# Shaping a nanobody against TnpV

A protein surface that mixes greasy and charged side chains poses an awkward problem: a binder must cover the hydrocarbon without stranding polar groups away from water. This site on TnpV, a protein from Bacillota, presented just that mixture, with leucine, isoleucine, methionine and tryptophan set among lysine, arginine and glutamate on a mostly helical surface.

Target sequence: MELNFIKCGDYYVPDIKLKETNIRLGKWGRMRKEYLRLAQPITFSEMVLSETLYEHCAEIEETAKKRLEIIIPQLAKAYGVTEQLKAENQIEWVRQMNACVAQAEETIKGELIYC

Starting nanobody: EVQLVESGGGLVQPGGSLRLSCAASGRTFDINSMAWYRQAPGKGRELVAGIIVYGLTNYADSVKGRFTISRDNAKNTLYLQMNSLRPEDTAVYYCAASTRDDAYRLYFPEEDFNYWGQGTLVTVSS

Predicted starting complex, target first:
């Protein structure tokens, strides 16, 4: 196995571990990883060297998805995005529901990703 | 790469029930939405139901109240519970998946889906 290195802050880390982490994460875990890499490079490098980066990003991924399953219906209820609206105007229901998803994702970014 | 394999099709009498399964394998972490489509003989392929990764669903009007889409994330399996089956439900049923980041279009346009199964035949007849 040929080891390649990439620069992370003031350190170099093996490229193989970064590739495997990306392959095994969904968008939330990848977004958290990229934030750590760019905004907290010392923390990022410590997690790579201690082999805890994947566990952290996977936990963030799972937490984000579970919270979105809760937050999105709460926003829909608060904004009146109901089954009645869906029956009366499906296009508008889709538009308003997509807005609820977008707002919930921005909340998750602030609470779990960019912190 | 994602692979999809449907199962559970068969012959059933009108008013009966059937449950379709779709096993997903490969890079399943990238899947953001899944759907069931169907194609009756001589017709175009049409959406039956869709689900996004956050659990929101939508249904074609012709199956609403009779069919239920669900997903078991631990097993990477999509289900379609079909109740109160009618002869017009006779079709080949296809499982589809999308890896698009922006695939939260809750009308599930066919062009968003880049992975498809082989289909499973459902026949509703006396």
């Amino acid at each position: 196995m040929e080891l390649n290195f990439i620069k992370c802050g003031d350190y170099y880390v093996p490229d193989i571990k970064l590739k495997e982490t990306n392959i095994r994460l969904g968008k939330w875990g990848r977004m958290r990883k990229e934030y750590l890499r760019l905004a907290q490079p010392i923390t990022f490098s410590e997690m790579v060297l201690s082999e805890t980066l994947y566990e952290h990003c996977a936990e963030i991924e799972e937490t984000a998805k579970k919270r979105l399953e809760i937050i999105i219906p709460q926003l829909a209820k608060a904004y009146g995005v109901t089954e009645q609206l869906k029956a009366e105007n499906q296009i508008e229901w889709v538009r308003q529901m997509n807005a609820c998803v977008a707002q919930a994702e921005e909340t998750i970014k602030g609470e779990l990703i960019y912190c | 790469e994602v692979q999809l394999v449907e199962s559970g099709g068969g012959l059933v009498q009108p008013g009966g029930s059937l449950r379709l399964s779709c096993a997903a394998s490969g890079r399943t972490f990238d899947i953001n939405s899944m759907a069931w489509y169907r194609q009756a003989p001589g017709k175009g392929r049409e959406l039956v139901a869709g689900i996004i990764v956050y659990g929101l669903t939508n249904y074609a009007d012709s199956v609403k109240g009779r069919f239920t889409i669900s997903r078991d994330n631990a097993k990477n399996t999509l289900y379609l519970q079909m109740n109160s089956l009618r002869p017009e439900d006779t079709a080949v049923y296809y499982c589809a998946a999308s890896t698009r980041d922006d695939a939260y279009r809750l009308y599930f346009p066919e062009e968003d889906f880049n992975y498809w199964g082989q289909g499973t035949l459902v026949t509703v007849s006396s």

All structures and outcomes were computed rather than measured, with each effect judged by comparing predicted interfaces. Every candidate was made from, and compared with, the working design, meaning the best so far. Numbering runs sequentially along each chain and follows no antibody scheme.

## 1. F29->Q and L106->Q

F29, in the binder's CDR1 loop, rested against target R24 and L25, while L106 in CDR3 lay on target W93, V94 and M97. With both changed to glutamine, the modelled interaction got weaker.

Q29 touched target L25 and G26 and hydrogen-bonded to the I23 backbone, but Q106 only grazed W93 and N98. Binder R27 also came near the like-charged target R30. Lost hydrophobic packing was a plausible cause, though neither mutation could be blamed alone.

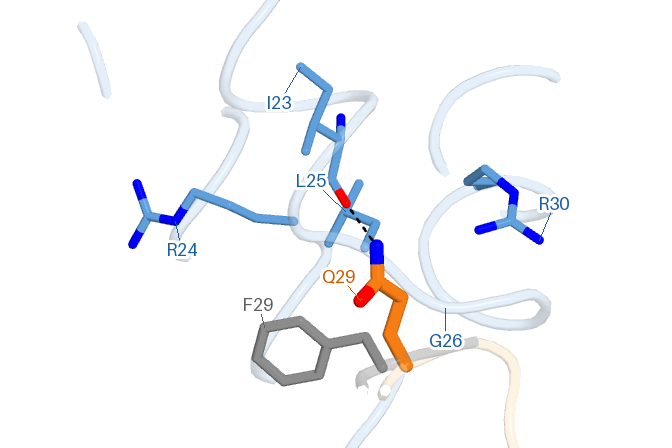
F29->Q beside target I23 to G26, with the old side chain gray, the new one orange and target residues blue. Dashes in these pictures mark polar contacts in a single prediction; the text counts only contacts that most of the models share.

## 2. L106->I

The binder leucine covering target W93, V94 and M97 was swapped for its isomer. Predicted affinity stayed about the same, and leucine was retained. I106 still reached W93 and M97, though not V94, suggesting that the patch tolerated a differently branched hydrocarbon.

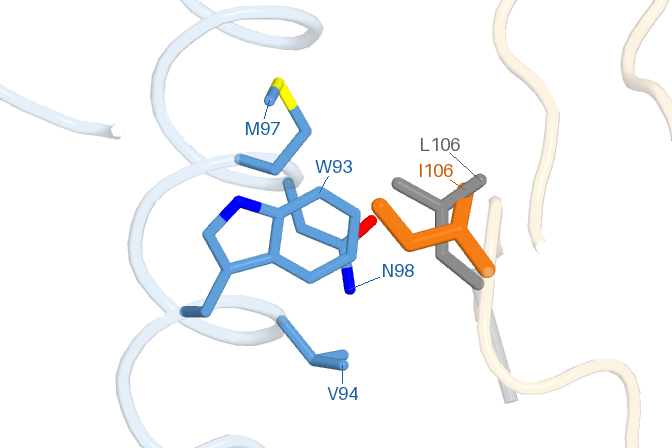
L106->I with target W93, V94, M97 and N98.

## 3. Y54->R and L106->W

Y54 in CDR2 hydrogen-bonded to target W28 and E105 and packed against L68, I72, V101 and E105. It became arginine, while binder L106, on the patch around target W93, became tryptophan. The calculation strongly disfavored the pair.

No reliable binding arrangement emerged, leaving no contacts to interpret. Losing the tyrosine, crowding the patch, or both could have been responsible.

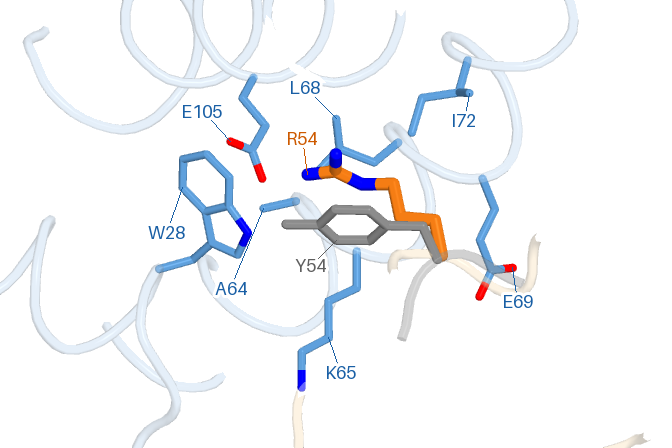
Y54->R laid onto the earlier design's pose, near target W28, L68, I72 and E105.

## 4. N58->G

N58 in CDR2 made a hydrogen bond to target K86. Removing its side chain was computed to be unfavorable. Glycine kept no steady contact, and binder R27 again approached target R30. The missing bond, or a more flexible backbone, may have loosened this edge of the interface.

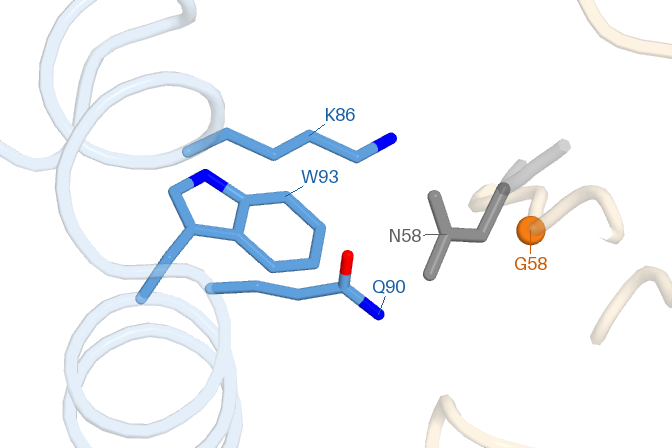
N58->G with target K86, Q90 and W93.

## 5. N58->P and L106->D

Proline replaced the binder asparagine bonded to target K86, and aspartate replaced the leucine on target W93, V94 and M97. Predicted affinity was far lower.

The nanobody could not be placed with confidence. Proline restricts the backbone and aspartate is costly to bury, so either might have contributed.

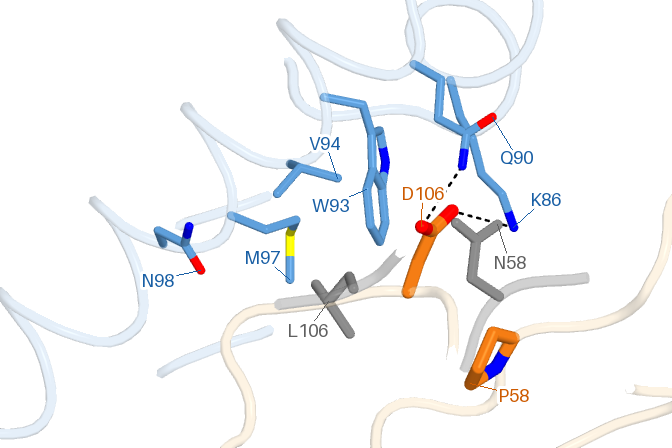
L106->D and N58->P with target K86, Q90, W93, V94 and M97.

## 6. L56->G

L56 in CDR2 sat against target I72 and M97. With glycine there, the modelled interaction became much weaker. The resulting pose was uncertain, but this single change suggested that covering those nonpolar residues was central to the interface.

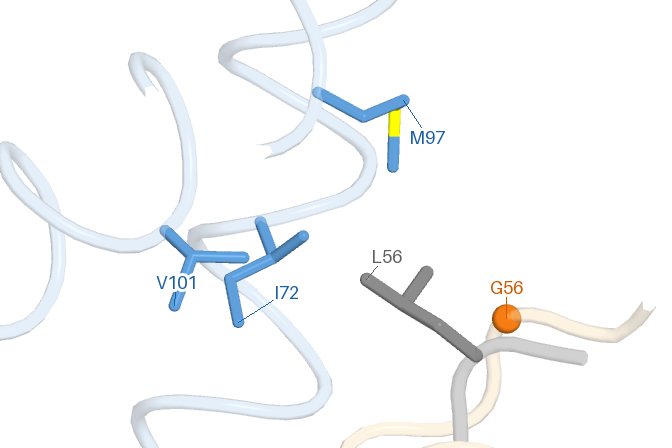
L56->G with target I72, M97 and V101.

## 7. Y54->L

Binder Y54 combined hydrogen bonds to target W28 and E105 with packing around L68, I72 and V101. Leucine in its place was computed to be highly unfavorable.

The prediction settled on no dependable complex. Leucine is hydrophobic but lacks tyrosine's reach, flat ring and hydroxyl, so greasiness alone appeared insufficient.

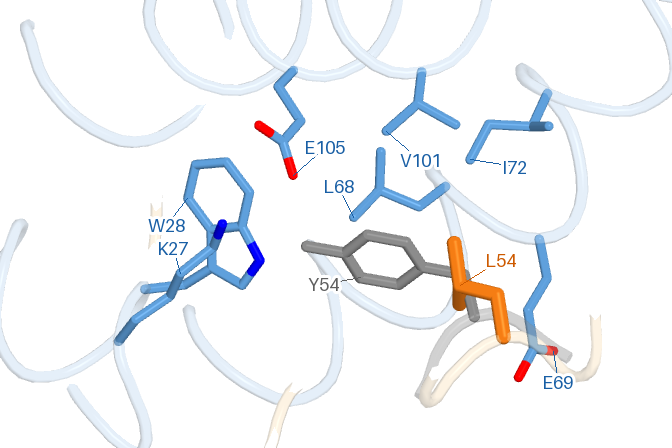
Y54->L among target W28, L68, I72, V101 and E105.

## 8. L106->D

This time the binder leucine on target W93, V94 and M97 became aspartate with no accompanying mutation. The calculation disfavored it.

D106 only brushed V94, probably because a carboxylate prefers water to a nonpolar patch. Binder N58 lost its bond to target K86, binder R27 neared target R30, and binder F29 gained contact with target G26. The setback was smaller than in candidate 5, implying that the proline had added to the damage there.

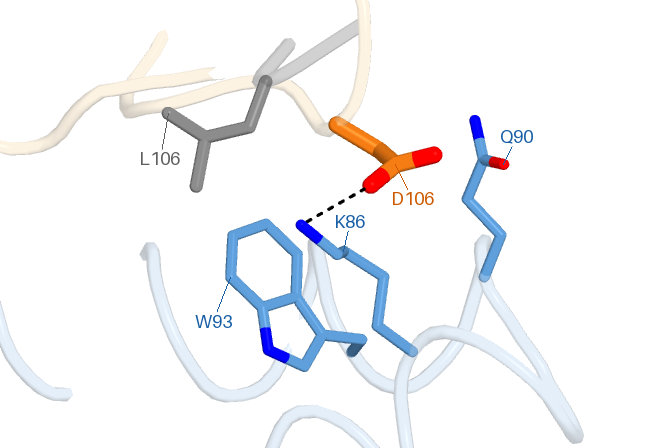
L106->D with the old binder laid onto the new pose, near target K86, Q90 and W93.

## 9. Y107->V

Y107 in CDR3 leaned on target V94. Shrinking it to valine left the modelled interaction essentially unchanged, so the working design stood. V107 touched target Q90 instead, perhaps trading one modest contact for another.

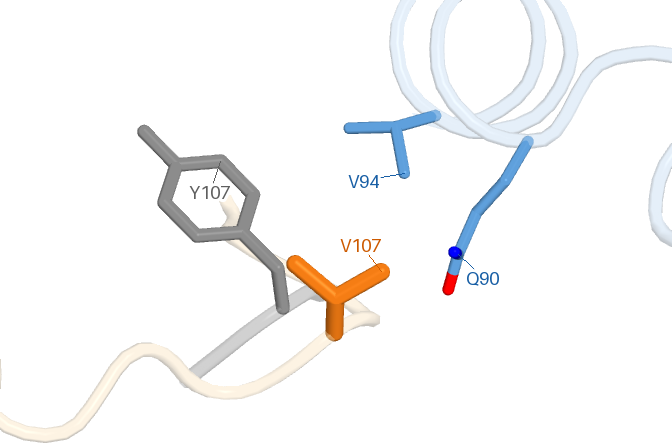
Y107->V with target Q90 and V94.

## 10. D30->Q and L106->H

D30 in CDR1 formed a salt bridge with target R30, and binder L106 covered target W93, V94 and M97. Changing them to glutamine and histidine, respectively, lowered predicted affinity.

Q30 found no lasting partner, and H106 made only glancing contact with target V94 and N98. A charge pair and hydrophobic packing disappeared together, so their separate costs remained unknown.

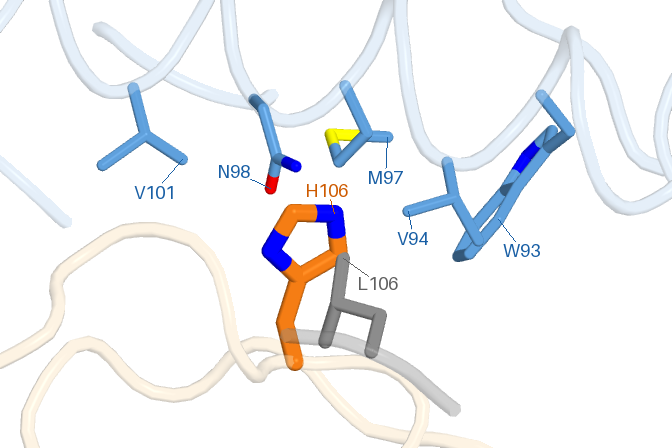
L106->H with target W93, V94, M97 and N98.

## 11. Y54->R

Arginine alone now replaced the binder tyrosine that bonded to target W28 and E105 and lay against L68, I72 and V101. The modelled interaction got far weaker.

Again there was no trustworthy pose. Although arginine could in principle pair with E105, it presumably suited the nonpolar surroundings poorly. This mutation was enough to produce the kind of loss seen in candidate 3.

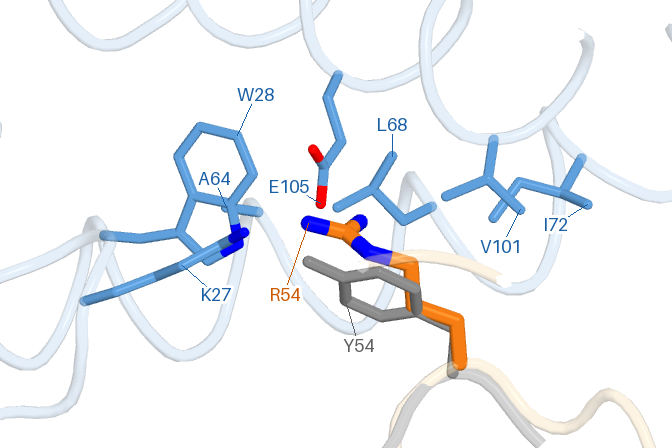
Y54->R superimposed on the earlier design's pose, with target W28, L68, I72, V101 and E105.

## 12. Y104->I

Y104 in CDR3 hydrogen-bonded to target K27 and rested on V101. Isoleucine was computed to be roughly neutral and was not adopted.

I104 kept the V101 contact without the hydrogen bond, while binder L106 slipped off target V94. Neither the ring nor the hydroxyl of Y104 seemed essential.

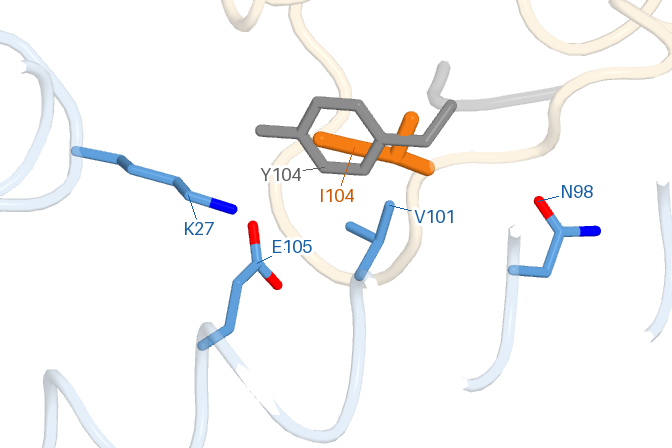
Y104->I with target K27, N98, V101 and E105.

## 13. Y54->Q

Glutamine took the place of binder Y54, the hydrogen-bond partner of target W28 and E105. Predicted affinity fell sharply.

No convincing complex was modelled. Glutamine can hydrogen-bond but offers no broad nonpolar face. Together with the leucine and arginine results, this suggested that the pocket favored an aromatic ring and a polar tip in combination.

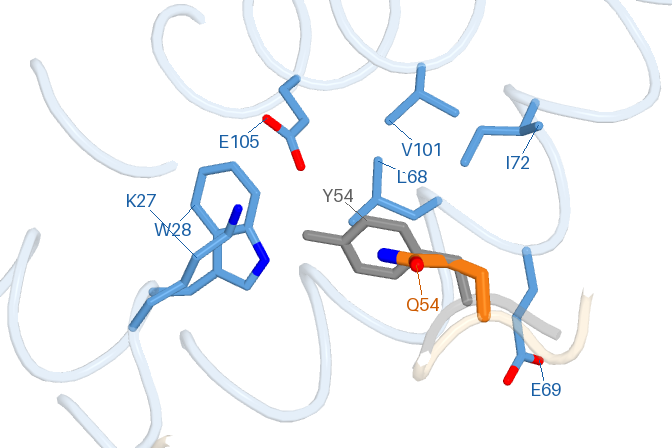
Y54->Q among target W28, L68, I72, V101 and E105.

## 14. N32->Q and Y107->W

N32 in CDR1 had no steady target contact, while binder Y107 lay against target V94. Enlarging both was favored by the calculation, and this candidate became the working design.

Q32 just reached target K27, and W107 stayed on V94. A longer amide or a broader ring might have helped, but the contacts changed too little to explain the gain or assign it to either mutation.

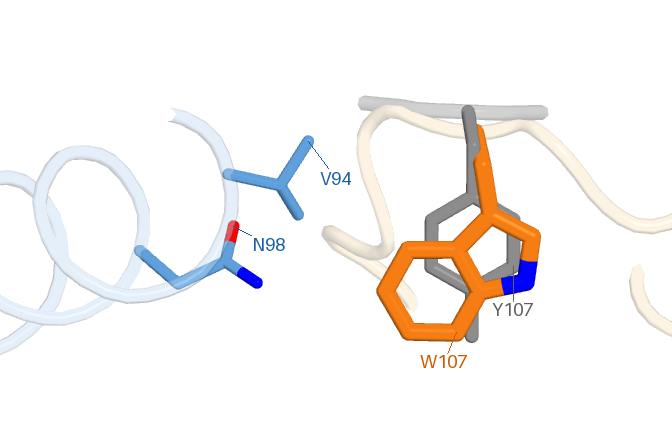
Y107->W with target V94 and N98.

## 15. L56->Y

Binder L56, still against target I72 and M97, became tyrosine. The modelled interaction got much stronger, and the mutation joined Q32 and W107 in the working design.

Y56 kept those contacts and extended to target W93. Binder R27 gained a hydrogen bond to the target I23 backbone, binder F29 packed against I23, and binder T57 bonded to target K86. Meanwhile, the bonds from binder Y54 to target W28 and binder Y104 to target K27 were lost. Fuller coverage of the hydrophobic surface was the likely benefit, consistent with the order of glycine, leucine and tyrosine here.

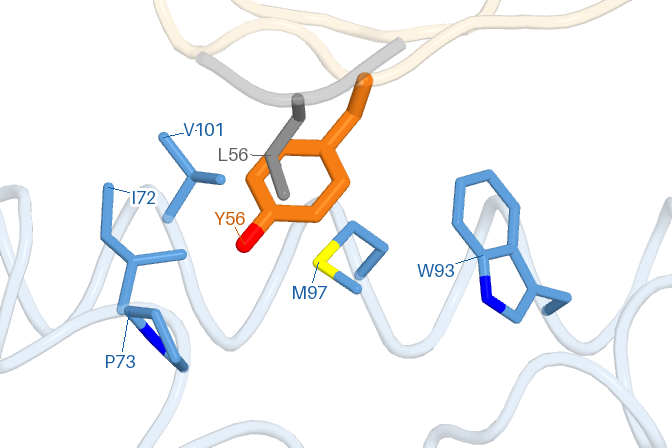
L56->Y with target I72, P73, W93, M97 and V101.

## 16. Y104->T

In the updated working design, binder Y104 lay across target V101, A102 and E105. Threonine was computed to be favorable and was carried forward.

T104 hydrogen-bonded to E105. Binder Q32 also gained a bond to target K27, as did the binder's framework residue K64 to the target A87 backbone. A compact hydroxyl-bearing side chain may have suited the glutamate better than a bulky ring. Isoleucine, neutral in the earlier background, could not have offered that bond.

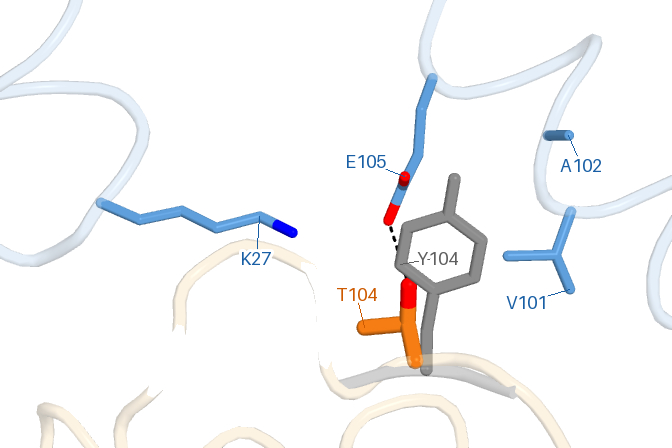
Y104->T with target K27, V101, A102 and E105.

## 17. R105->T

R105 in CDR3 only skimmed target N98. With threonine, predicted affinity hardly moved, and arginine stayed. T105 touched N98 just as lightly, suggesting that this side chain contributed little to the interface.

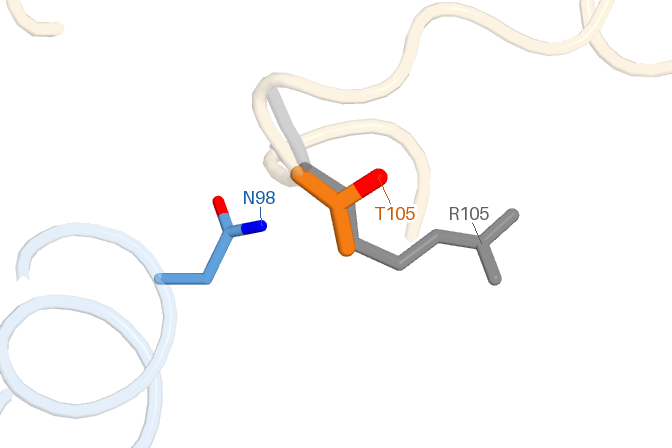
R105->T beside target N98.

## What the predictions favor on TnpV

The best design overall was candidate 16, carrying N32->Q, L56->Y, Y104->T and Y107->W. Its predicted affinity was far higher than that of the start.

Final nanobody: EVQLVESGGGLVQPGGSLRLSCAASGRTFDIQSMAWYRQAPGKGRELVAGIIVYGYTNYADSVKGRFTISRDNAKNTLYLQMNSLRPEDTAVYYCAASTRDDATRLWFPEEDFNYWGQGTLVTVSS

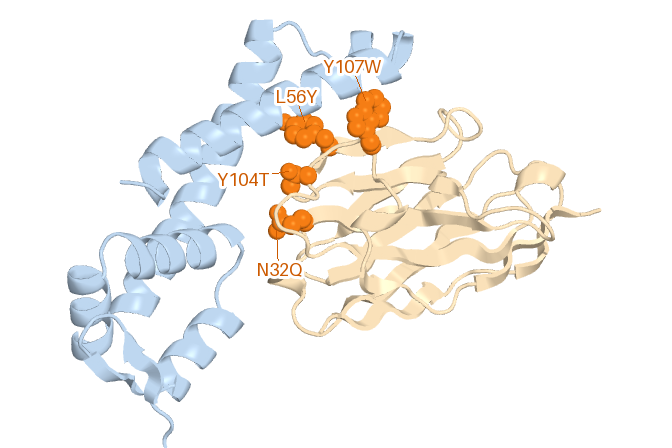
The final complex, with the target pale blue, the binder pale orange and side chains that differ from the start as orange spheres.

The predictions favored a core built on binder positions 54, 56 and 106. Tyrosine at 54 covered target L68, I72 and V101 while bonding to E105. Tyrosine at 56 spanned target I72, W93 and M97. Position 106 did best with leucine or isoleucine against target W93 and M97.

Around that core, the calculation preferred well-placed polar groups, including threonine at binder 104 facing target E105 and asparagine at 58, which bonded to target Q90 in the final model. Binder D30 kept its salt bridge to target R30, though its value was never isolated. Likewise, binder Q32 and W107 were tested only as a pair. Positions 105 and 107 tolerated smaller residues.

The changes to avoid, by these predictions, were replacing Y54 with a nonaromatic side chain, cutting 56 or 58 down to glycine, putting polar or charged groups at 106, and probably placing proline at 58.